Tuning an antibody Fv against a helical face of a Bacteroidota glyoxalase

The most distinctive residue of this site on a Bacteroidota glyoxalase was a glutamate partway along a helix, offering a charged hydrogen-bond acceptor amid greasy side chains, with lysines farther out. The structures and all effects on binding were computed from a modelled interface, not measured.

Target sequence: MNDRPNDLLRIRPEIKKTKQFDSMSTEERFQNETLRPILKLQNPLLIAVFQRYIEMRKDVFFGLSVTKKLEYIEAALIKDQKFNNTIKGMVVGHFTISEYNAYTTNASALNKRIMTMVVKRIKDQVHLFEKSEKQAVISA

Starting Fv: VH: QVQLVESGGGVVQPGRSLRLSCAASGFTVSDYFMHWVRQTPDRGLEWVAIILSVGGNKFYADSVKGRFTISRDNYKNTLYLQMNSLRAEDTAVYFCARADFFDPGTSAMVYWGQGTLVTVSS VL: DIQMTQSPSTLSASVGDRVTITCRASQSVSDLLAWYQQKPGKAPKLLIYKASSLHTGVPSRFSGSGSGTEFTLTISGLQPDDFVTYYCLQSFDTDTFGQGTKVEIK

In silico complex, binder last:
Amino acid sequence: MNDRPNDLLRIRPEIKKTKQFDSMSTEERFQNETLRPILKLQNPLLIAVFQRYIEMRKDVFFGLSVTKKLEYIEAALIKDQKFNNTIKGMVVGHFTISEYNAYTTNASALNKRIMTMVVKRIKDQVHLFEKSEKQAVISA
Amino acid sequence: QVQLVESGGGVVQPGRSLRLSCAASGFTVSDYFMHWVRQTPDRGLEWVAIILSVGGNKFYADSVKGRFTISRDNYKNTLYLQMNSLRAEDTAVYFCARADFFDPGTSAMVYWGQGTLVTVSS
Amino acid sequence: DIQMTQSPSTLSASVGDRVTITCRASQSVSDLLAWYQQKPGKAPKLLIYKASSLHTGVPSRFSGSGSGTEFTLTISGLQPDDFVTYYCLQSFDTDTFGQGTKVEIK
Repeated sequence: MNDRPNDLLRIRPEIKKTKQFDSMSTEERFQNETLRPILKLQNPLLIAVFQRYIEMRKDVFFGLSVTKKLEYIEAALIKDQKFNNTIKGMVVGHFTISEYNAYTTNASALNKRIMTMVVKRIKDQVHLFEKSEKQAVISA
Repeated sequence: QVQLVESGGGVVQPGRSLRLSCAASGFTVSDYFMHWVRQTPDRGLEWVAIILSVGGNKFYADSVKGRFTISRDNYKNTLYLQMNSLRAEDTAVYFCARADFFDPGTSAMVYWGQGTLVTVSS
Repeated sequence: DIQMTQSPSTLSASVGDRVTITCRASQSVSDLLAWYQQKPGKAPKLLIYKASSLHTGVPSRFSGSGSGTEFTLTISGLQPDDFVTYYCLQSFDTDTFGQGTKVEIK
């Protein structure tokens, strides 16, 4: 028995009331009602996935200045097509079928919105990405 | 076809301000890291500023920090450099450049404009 | 602040020669080093990125090597159009150019 739609909605964290009685665009409504809850839910995994991305690329990120770390984040999430698709999949995979149907009516714009929100989220947490001694022992 | 055209250079007195423009065509300015680089015969090339694509983070060389501001107008598809409190050492040819990405964490300035001359003298 | 020191500042050579230009960083820049060529009155042209990767359309007589603090640009079989100025650029911590190397005909 599969109750996927209700289970997906149930696990999403509550977001402070963002429902404005102004005229939000369809894209802004989807952002506030679907994307923000999913990104908050996925945040620990997004951190772990980006940490692994860095480690699989010879740890170059860890020694960069803050300026260059922000450049790296954008390049990785926006310009590395394979990684971009992976991150989008981590978000889209949490859509109900109803949300997916809404998404497909404006997929190009919403894909850009998803990745913009992920980039901002990772940049805001840039301090969390540090090389650890345990990682050095394991990955070598 | 990617094209960058700088304008707004000229002769100005020390302490004055000048705004450079870089009109872009063949691509959307906000989709790329955009740079300003300047050059003098005696000091060669000097990186000046960058604006990032997502979020628009801005960073500057120490020599211009606090005096210069990089910005863009996405509607006009144009990059700007606002130069305040100009000094004689700011005299240079100013280039705008678009970075391309080659792999994660690797970018380089590939497309450049022709440059615009700024002369700061009394 | 990462300082980039190129050597030599000026290099005299003949067509057909093999020449090497060195760029040294004040601290490690990993492999985030590019080489640019600049002809008089023109904008710089990217030759090499990521220390050793040849940019599209650049002749194979250009090659780059190094990592960390020491990098070289090698031109094997100099052509008449190669007697111009070359710059390295580190992109590990902001962006810093070397002071340039002018290759002159002997």

Numbering is sequential along each chain, not by an antibody scheme. H: and L: mark the antibody's heavy and light chains, and unprefixed residues belong to the target. That glutamate, E74, was initially hydrogen-bonded by H:S53 and the backbone of H:V54, with H:F33 and H:L52 alongside. CDR-H3 reached Y53, A75 and K79, while CDR-L3 covered G63 to S65 and K68. Each variant was compared with the template, meaning the best design up to that point.

H:F59G + L:D95I was predicted to bind far worse. The H:F59 ring, in CDR-H2, had rested on T67 and L70, and L:D95, in CDR-L3, had formed a salt bridge with K68. Neither replacement kept a steady contact. Removing the aspartate also removed a like charge near E71, but that apparently could not repay the lost packing and ion pair.

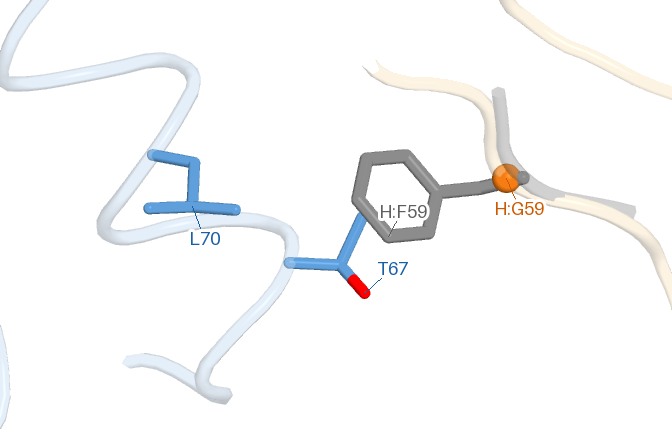
H:F59G beside T67 and L70, with the old side chain gray, the new one orange and target residues blue. Throughout, dashed lines are the polar contacts of just the one model drawn; a bond that most other predictions lack is treated as absent in the text.

H:F59L + L:D93S was expected to reduce affinity. Leucine still reached T67 but no longer L70. In CDR-L3, the aspartate had hydrogen-bonded to S65, whereas serine only grazed S65 and K68. Both smaller side chains seemed to fall short of their partners, so either could have been responsible.

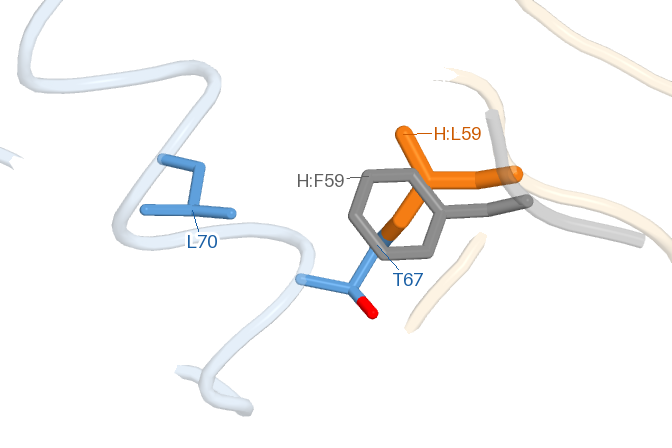
H:F59L with target residues T67 and L70.

H:V54Y + H:N57Q left predicted binding about the same. At this CDR-H2 position, tyrosine kept valine's backbone bond to E74 and its packing against E74, I78 and T116, but lost V119 and the backbone bond to K123. Glutamine preserved asparagine's hydrogen bond to K123 and also lay against that lysine, perhaps offsetting the losses.

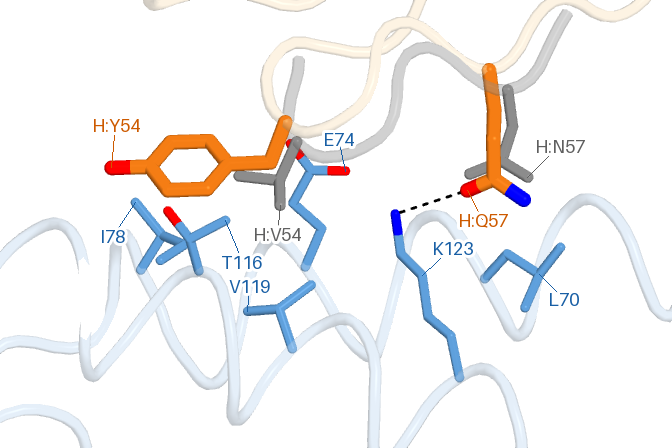
H:V54Y and H:N57Q among L70, E74, I78, T116, V119 and K123.

With H:G105F + L:L32Y, no real change in affinity was expected. The original residues, in CDR-H3 and CDR-L1, had hardly met the target. Now phenylalanine nestled among Y53, Y72, A75 and A76, tyrosine lay on L64 and K68, and CDR-L3 gained backbone bonds. However, H:S53 lost its side-chain bond to E74, and H:L52 lost contact with it too. Gains on one side may have been paid for at the glutamate.

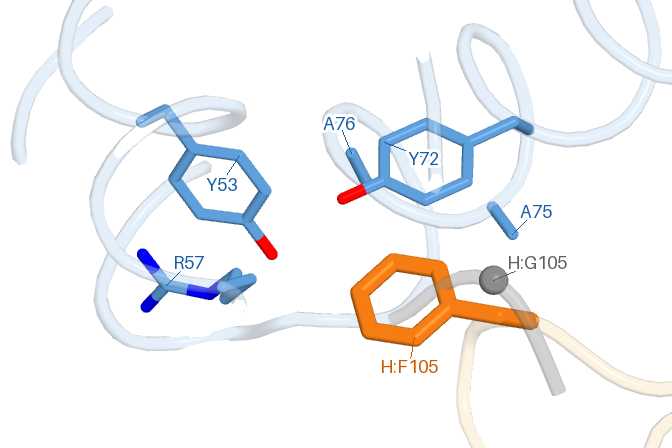
H:G105F with Y53, R57, Y72, A75 and A76.

H:V54F + L:F92L was predicted to bind about as well as the template. Like tyrosine, phenylalanine at H:54 held E74, I78 and T116 while giving up V119 and K123. In CDR-L3, leucine kept the old ring's contact with G63 and traded L64 for a backbone-to-backbone bond with S65. A ring at H:54 therefore looked tolerable, without an evident benefit.

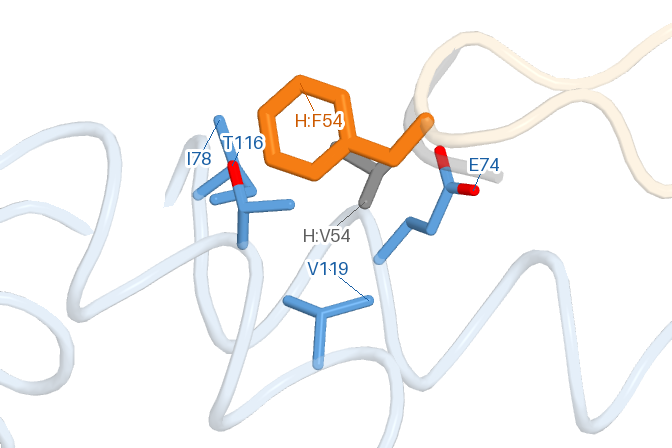
H:V54F next to E74, I78, T116 and V119.

H:L52G + L:S91A was predicted to weaken binding. H:L52 had spanned L70, E71 and E74, and glycine left that stretch without a steady partner at this position. H:F101 also slipped off K79. L:91 only brushed K68 as either serine or alanine, which made the missing leucine the likelier cause.

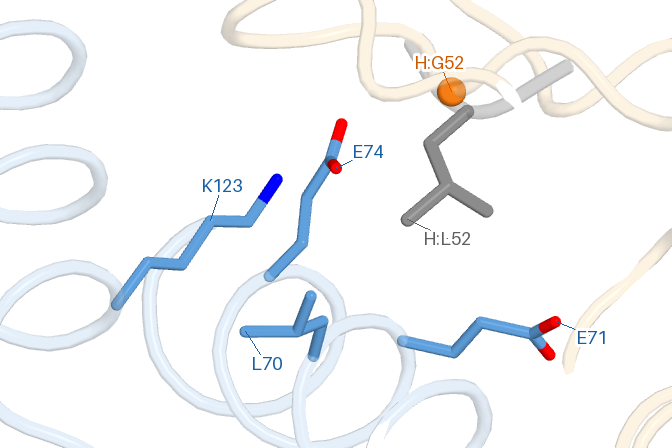
H:L52G with L70, E71, E74 and K123.

For H:P104L + L:D95S, a large drop in affinity was predicted. No reliable pose emerged, so the new contacts were unknown. The proline had sat against Y53 and R57 and may have helped shape CDR-H3, while serine could not supply the aspartate's negative charge opposite K68.

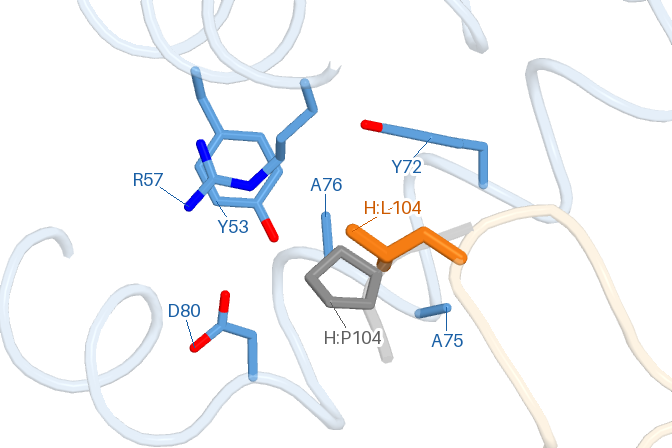
H:P104L with Y53, R57, Y72, A75, A76 and D80.

H:Y32L + H:L52I was predicted to bind worse. H:32, in CDR-H1, stayed at the fringe of K79. Isoleucine at H:52 retained L70 and E71 but lost E74, possibly because branching closer to the backbone changed its reach. A structural role for the tyrosine could not be excluded.

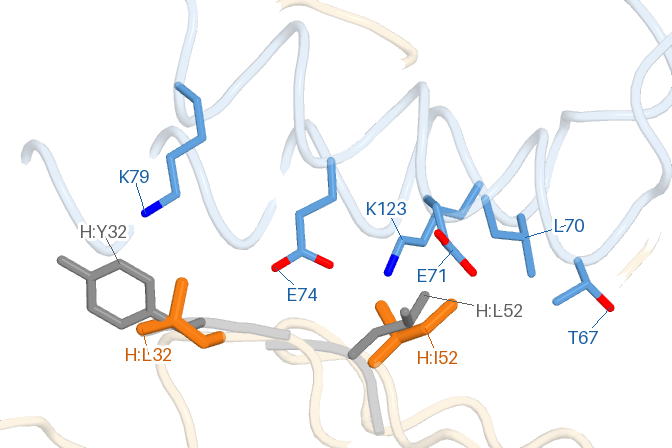
H:L52I and H:Y32L with T67, L70, E71, E74, K79 and K123.

Lower affinity was expected from H:D31S + H:N57P. Serine in CDR-H1 kept the backbone bond to K79 but forfeited the aspartate's salt bridge with K112. Proline, lacking a polar side chain, lost the hydrogen bond to K123. Each swap thus took a partner away from a target lysine, a plausible source of the decline.

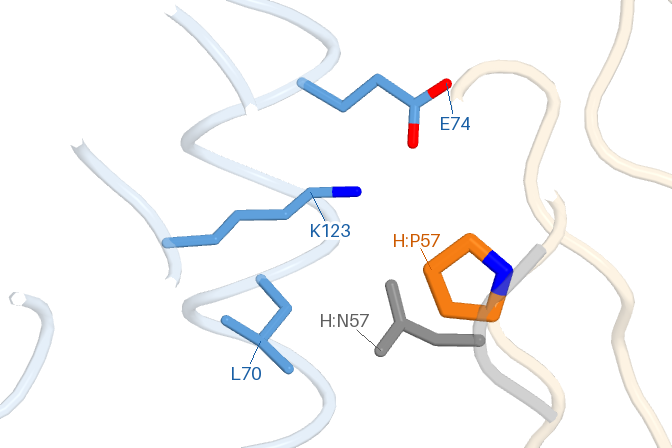
H:N57P near L70, E74 and K123.

H:F33W + H:F101I was predicted to strengthen binding. Tryptophan in CDR-H1 kept phenylalanine's packing on E71 and E74, extended it to A75 and added a hydrogen bond to E74. An indole suits a glutamate because it can cover the carbon stem and donate an NH to the carboxylate. Isoleucine in CDR-H3 retained A75 and K79, although H:L52 drew back from L70 and E74. The tryptophan was the likelier contributor, and both swaps entered the template.

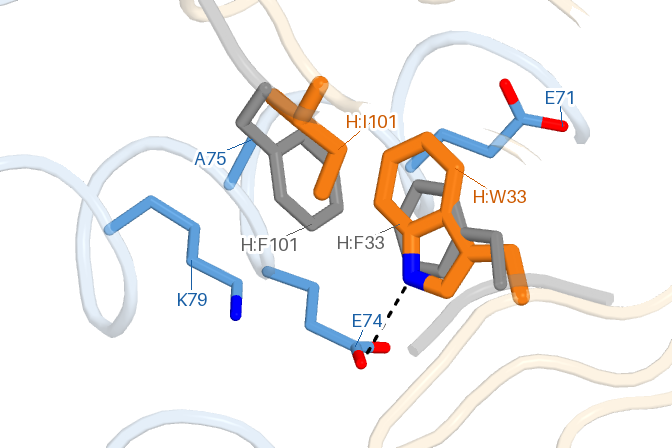
H:F33W and H:F101I with E71, E74, A75 and K79.

H:S53H + H:F59V was expected to reduce affinity sharply. Serine had bonded to E74 through both its backbone and its hydroxyl, and phenylalanine had covered T67 and L70. Neither new residue held a steady contact, the pose shifted, and H:V54 left I78. Histidine may have been too bulky for the serine's close approach, and valine too short to replace the ring.

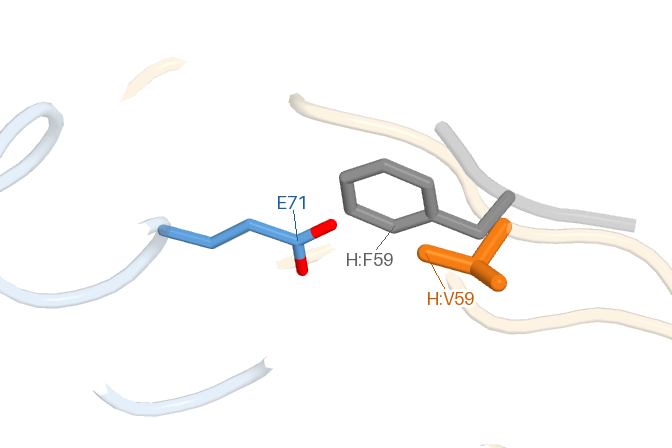
H:F59V near E71, with the previous binder laid onto the new pose.

H:L52Y + L:T94L was predicted to bind much worse. In this template, H:L52 rested on E71, and L:T94 in CDR-L3 merely skimmed S65 and K68. Either larger residue might have crowded the interface, but with no dependable pose the contacts could not settle it.

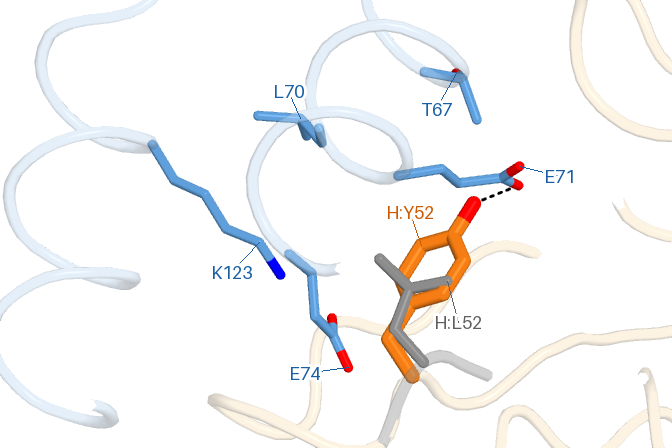
H:L52Y with T67, L70, E71, E74 and K123.

H:V54L + H:F59Y + L:D93K was predicted to weaken binding greatly. The pose moved, and leucine kept I78, T116 and the backbone bond to E74 but lost V119, K123 and the packing on E74. Tyrosine preserved the T67 and L70 contacts, while lysine stayed against S65 and bonded to the G63 backbone. The aromatic H:54 variants had also lost V119 and K123 without a penalty, so those losses were a poor explanation. Reversing a charge near K68 was another suspect.

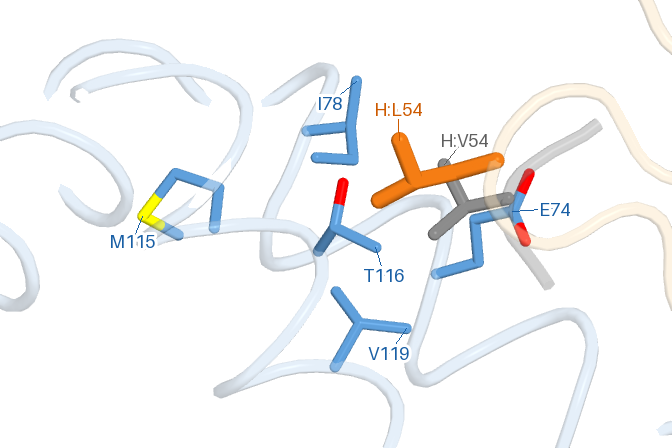
H:V54L with E74, I78, M115, T116 and V119.

A steep loss of affinity was expected for H:V54M + H:F59N + H:I101D. The modelled pose was too uncertain to read. Polar residues had replaced hydrophobic ones facing T67 and L70 and facing A75 and K79, and a flexible methionine had replaced the compact valine by I78. Any of these could have mattered.

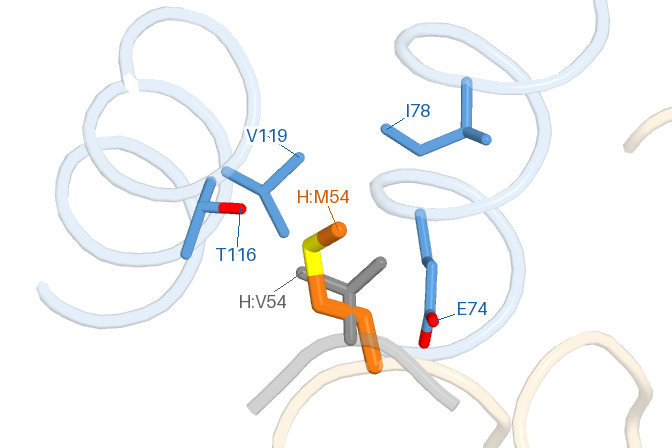
H:V54M beside E74, I78, T116 and V119.

H:G55L + H:G105A + L:L32I was expected to enhance affinity. Where glycine in CDR-H2 had made no steady contact, leucine reached V119 and K120, whose long carbon stem can serve as a hydrophobic surface. Alanine turned a glancing contact with Y72 into packing, while L:32 remained peripheral. H:L52 regained E74 and H:F102 met K79, though H:I101 lost its contacts and H:V54 its bond to K123. Filling the spaces beside the glycines probably helped, and all three swaps were carried forward.

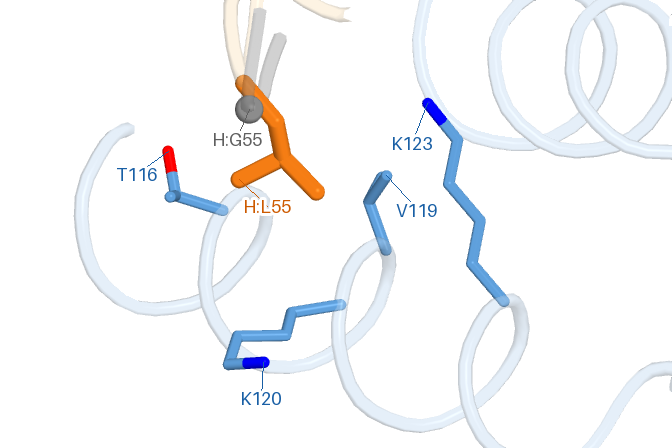
H:G55L with T116, V119, K120 and K123.

H:A108L + L:T94V was predicted to bind better. The direct contacts did not explain this: H:108 in CDR-H3 made no steady contact before or after, and valine lost the backbone bond that L:T94 had made to K68 in this template. Elsewhere, L:S91 gained a hydrogen bond to K68, and H:I101 returned to A75 and K79 as H:F102 left K79, suggesting that the loops had resettled. This variant became the template.

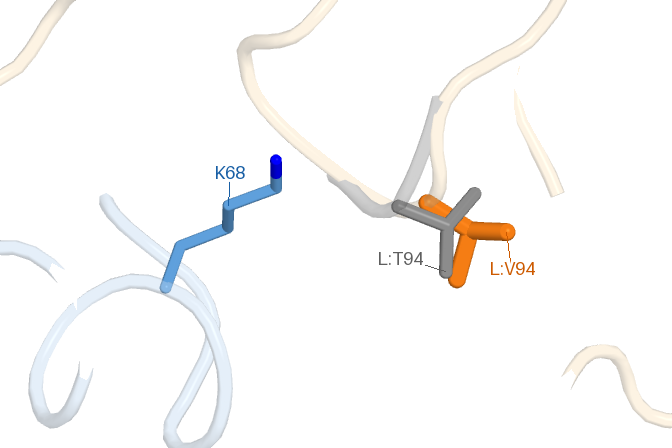
L:T94V beside K68.

H:A105G + L:F92W was predicted to bind far worse. Glycine gave up alanine's packing on Y72 and only grazed the target. Tryptophan kept G63 and L64 and even added a bond to the G63 backbone. Losing the methyl may have loosened CDR-H3, or the indole may have fitted awkwardly, but the contacts did not account for so large a drop.

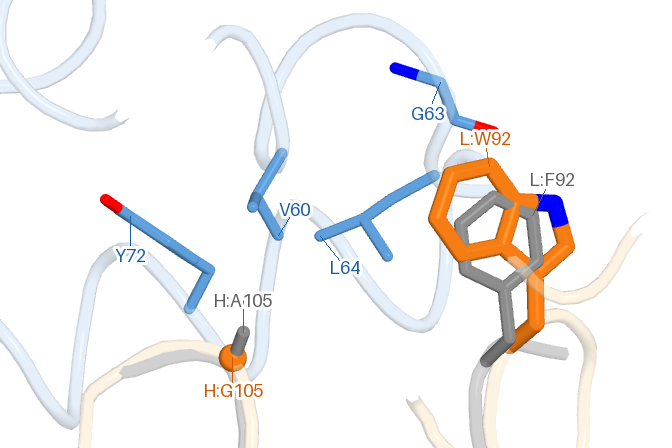
L:F92W and H:A105G with V60, G63, L64 and Y72.

The best design overall carried H:F33W + H:G55L + H:F101I + H:G105A + H:A108L + L:L32I + L:T94V. It was predicted to bind far better than the starting Fv, with a confidently modelled interface.

Final Fv: VH: QVQLVESGGGVVQPGRSLRLSCAASGFTVSDYWMHWVRQTPDRGLEWVAIILSVLGNKFYADSVKGRFTISRDNYKNTLYLQMNSLRAEDTAVYFCARADIFDPATSLMVYWGQGTLVTVSS VL: DIQMTQSPSTLSASVGDRVTITCRASQSVSDILAWYQQKPGKAPKLLIYKASSLHTGVPSRFSGSGSGTEFTLTISGLQPDDFVTYYCLQSFDVDTFGQGTKVEIK

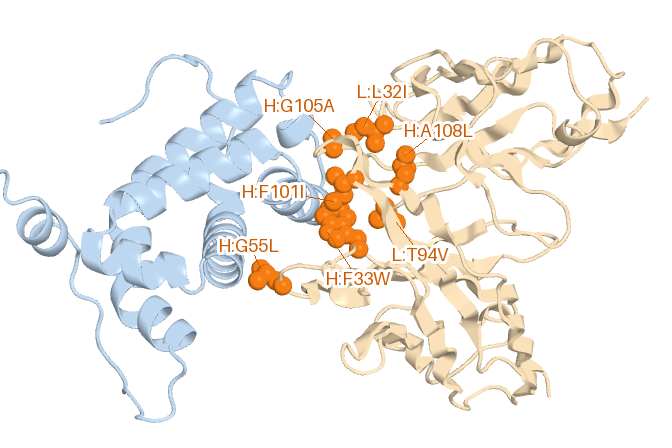
The final complex, with the target pale blue, the binder pale orange and side chains differing from the start as orange spheres.

No swap was tested alone, so these preferences are inferences. The predictions favored surrounding E74 with hydrogen-bond donors and packing: tryptophan at H:33, serine at H:53, leucine at H:52 and the H:54 backbone. The surface formed by I78, T116, V119 and K120 suited valine at H:54 and leucine at H:55, with rings tolerated at H:54. T67 and L70 were best served by phenylalanine at H:59, as every variant replacing it was predicted to bind worse. In CDR-H3, the favored set was isoleucine at H:101 against A75 and K79, proline at H:104 by Y53, and alanine at H:105 against Y72.

Around the edges, the predictions favored aspartate at L:95 and serine at L:91 for K68, aspartate at L:93 for S65, an amide at H:57 for K123, and phenylalanine at L:92 over G63 and L64. They argued against shrinking H:59, changing the shape of H:52 or H:53, removing the lysines' polar partners, or adding bulk at the expense of the contacts around E74.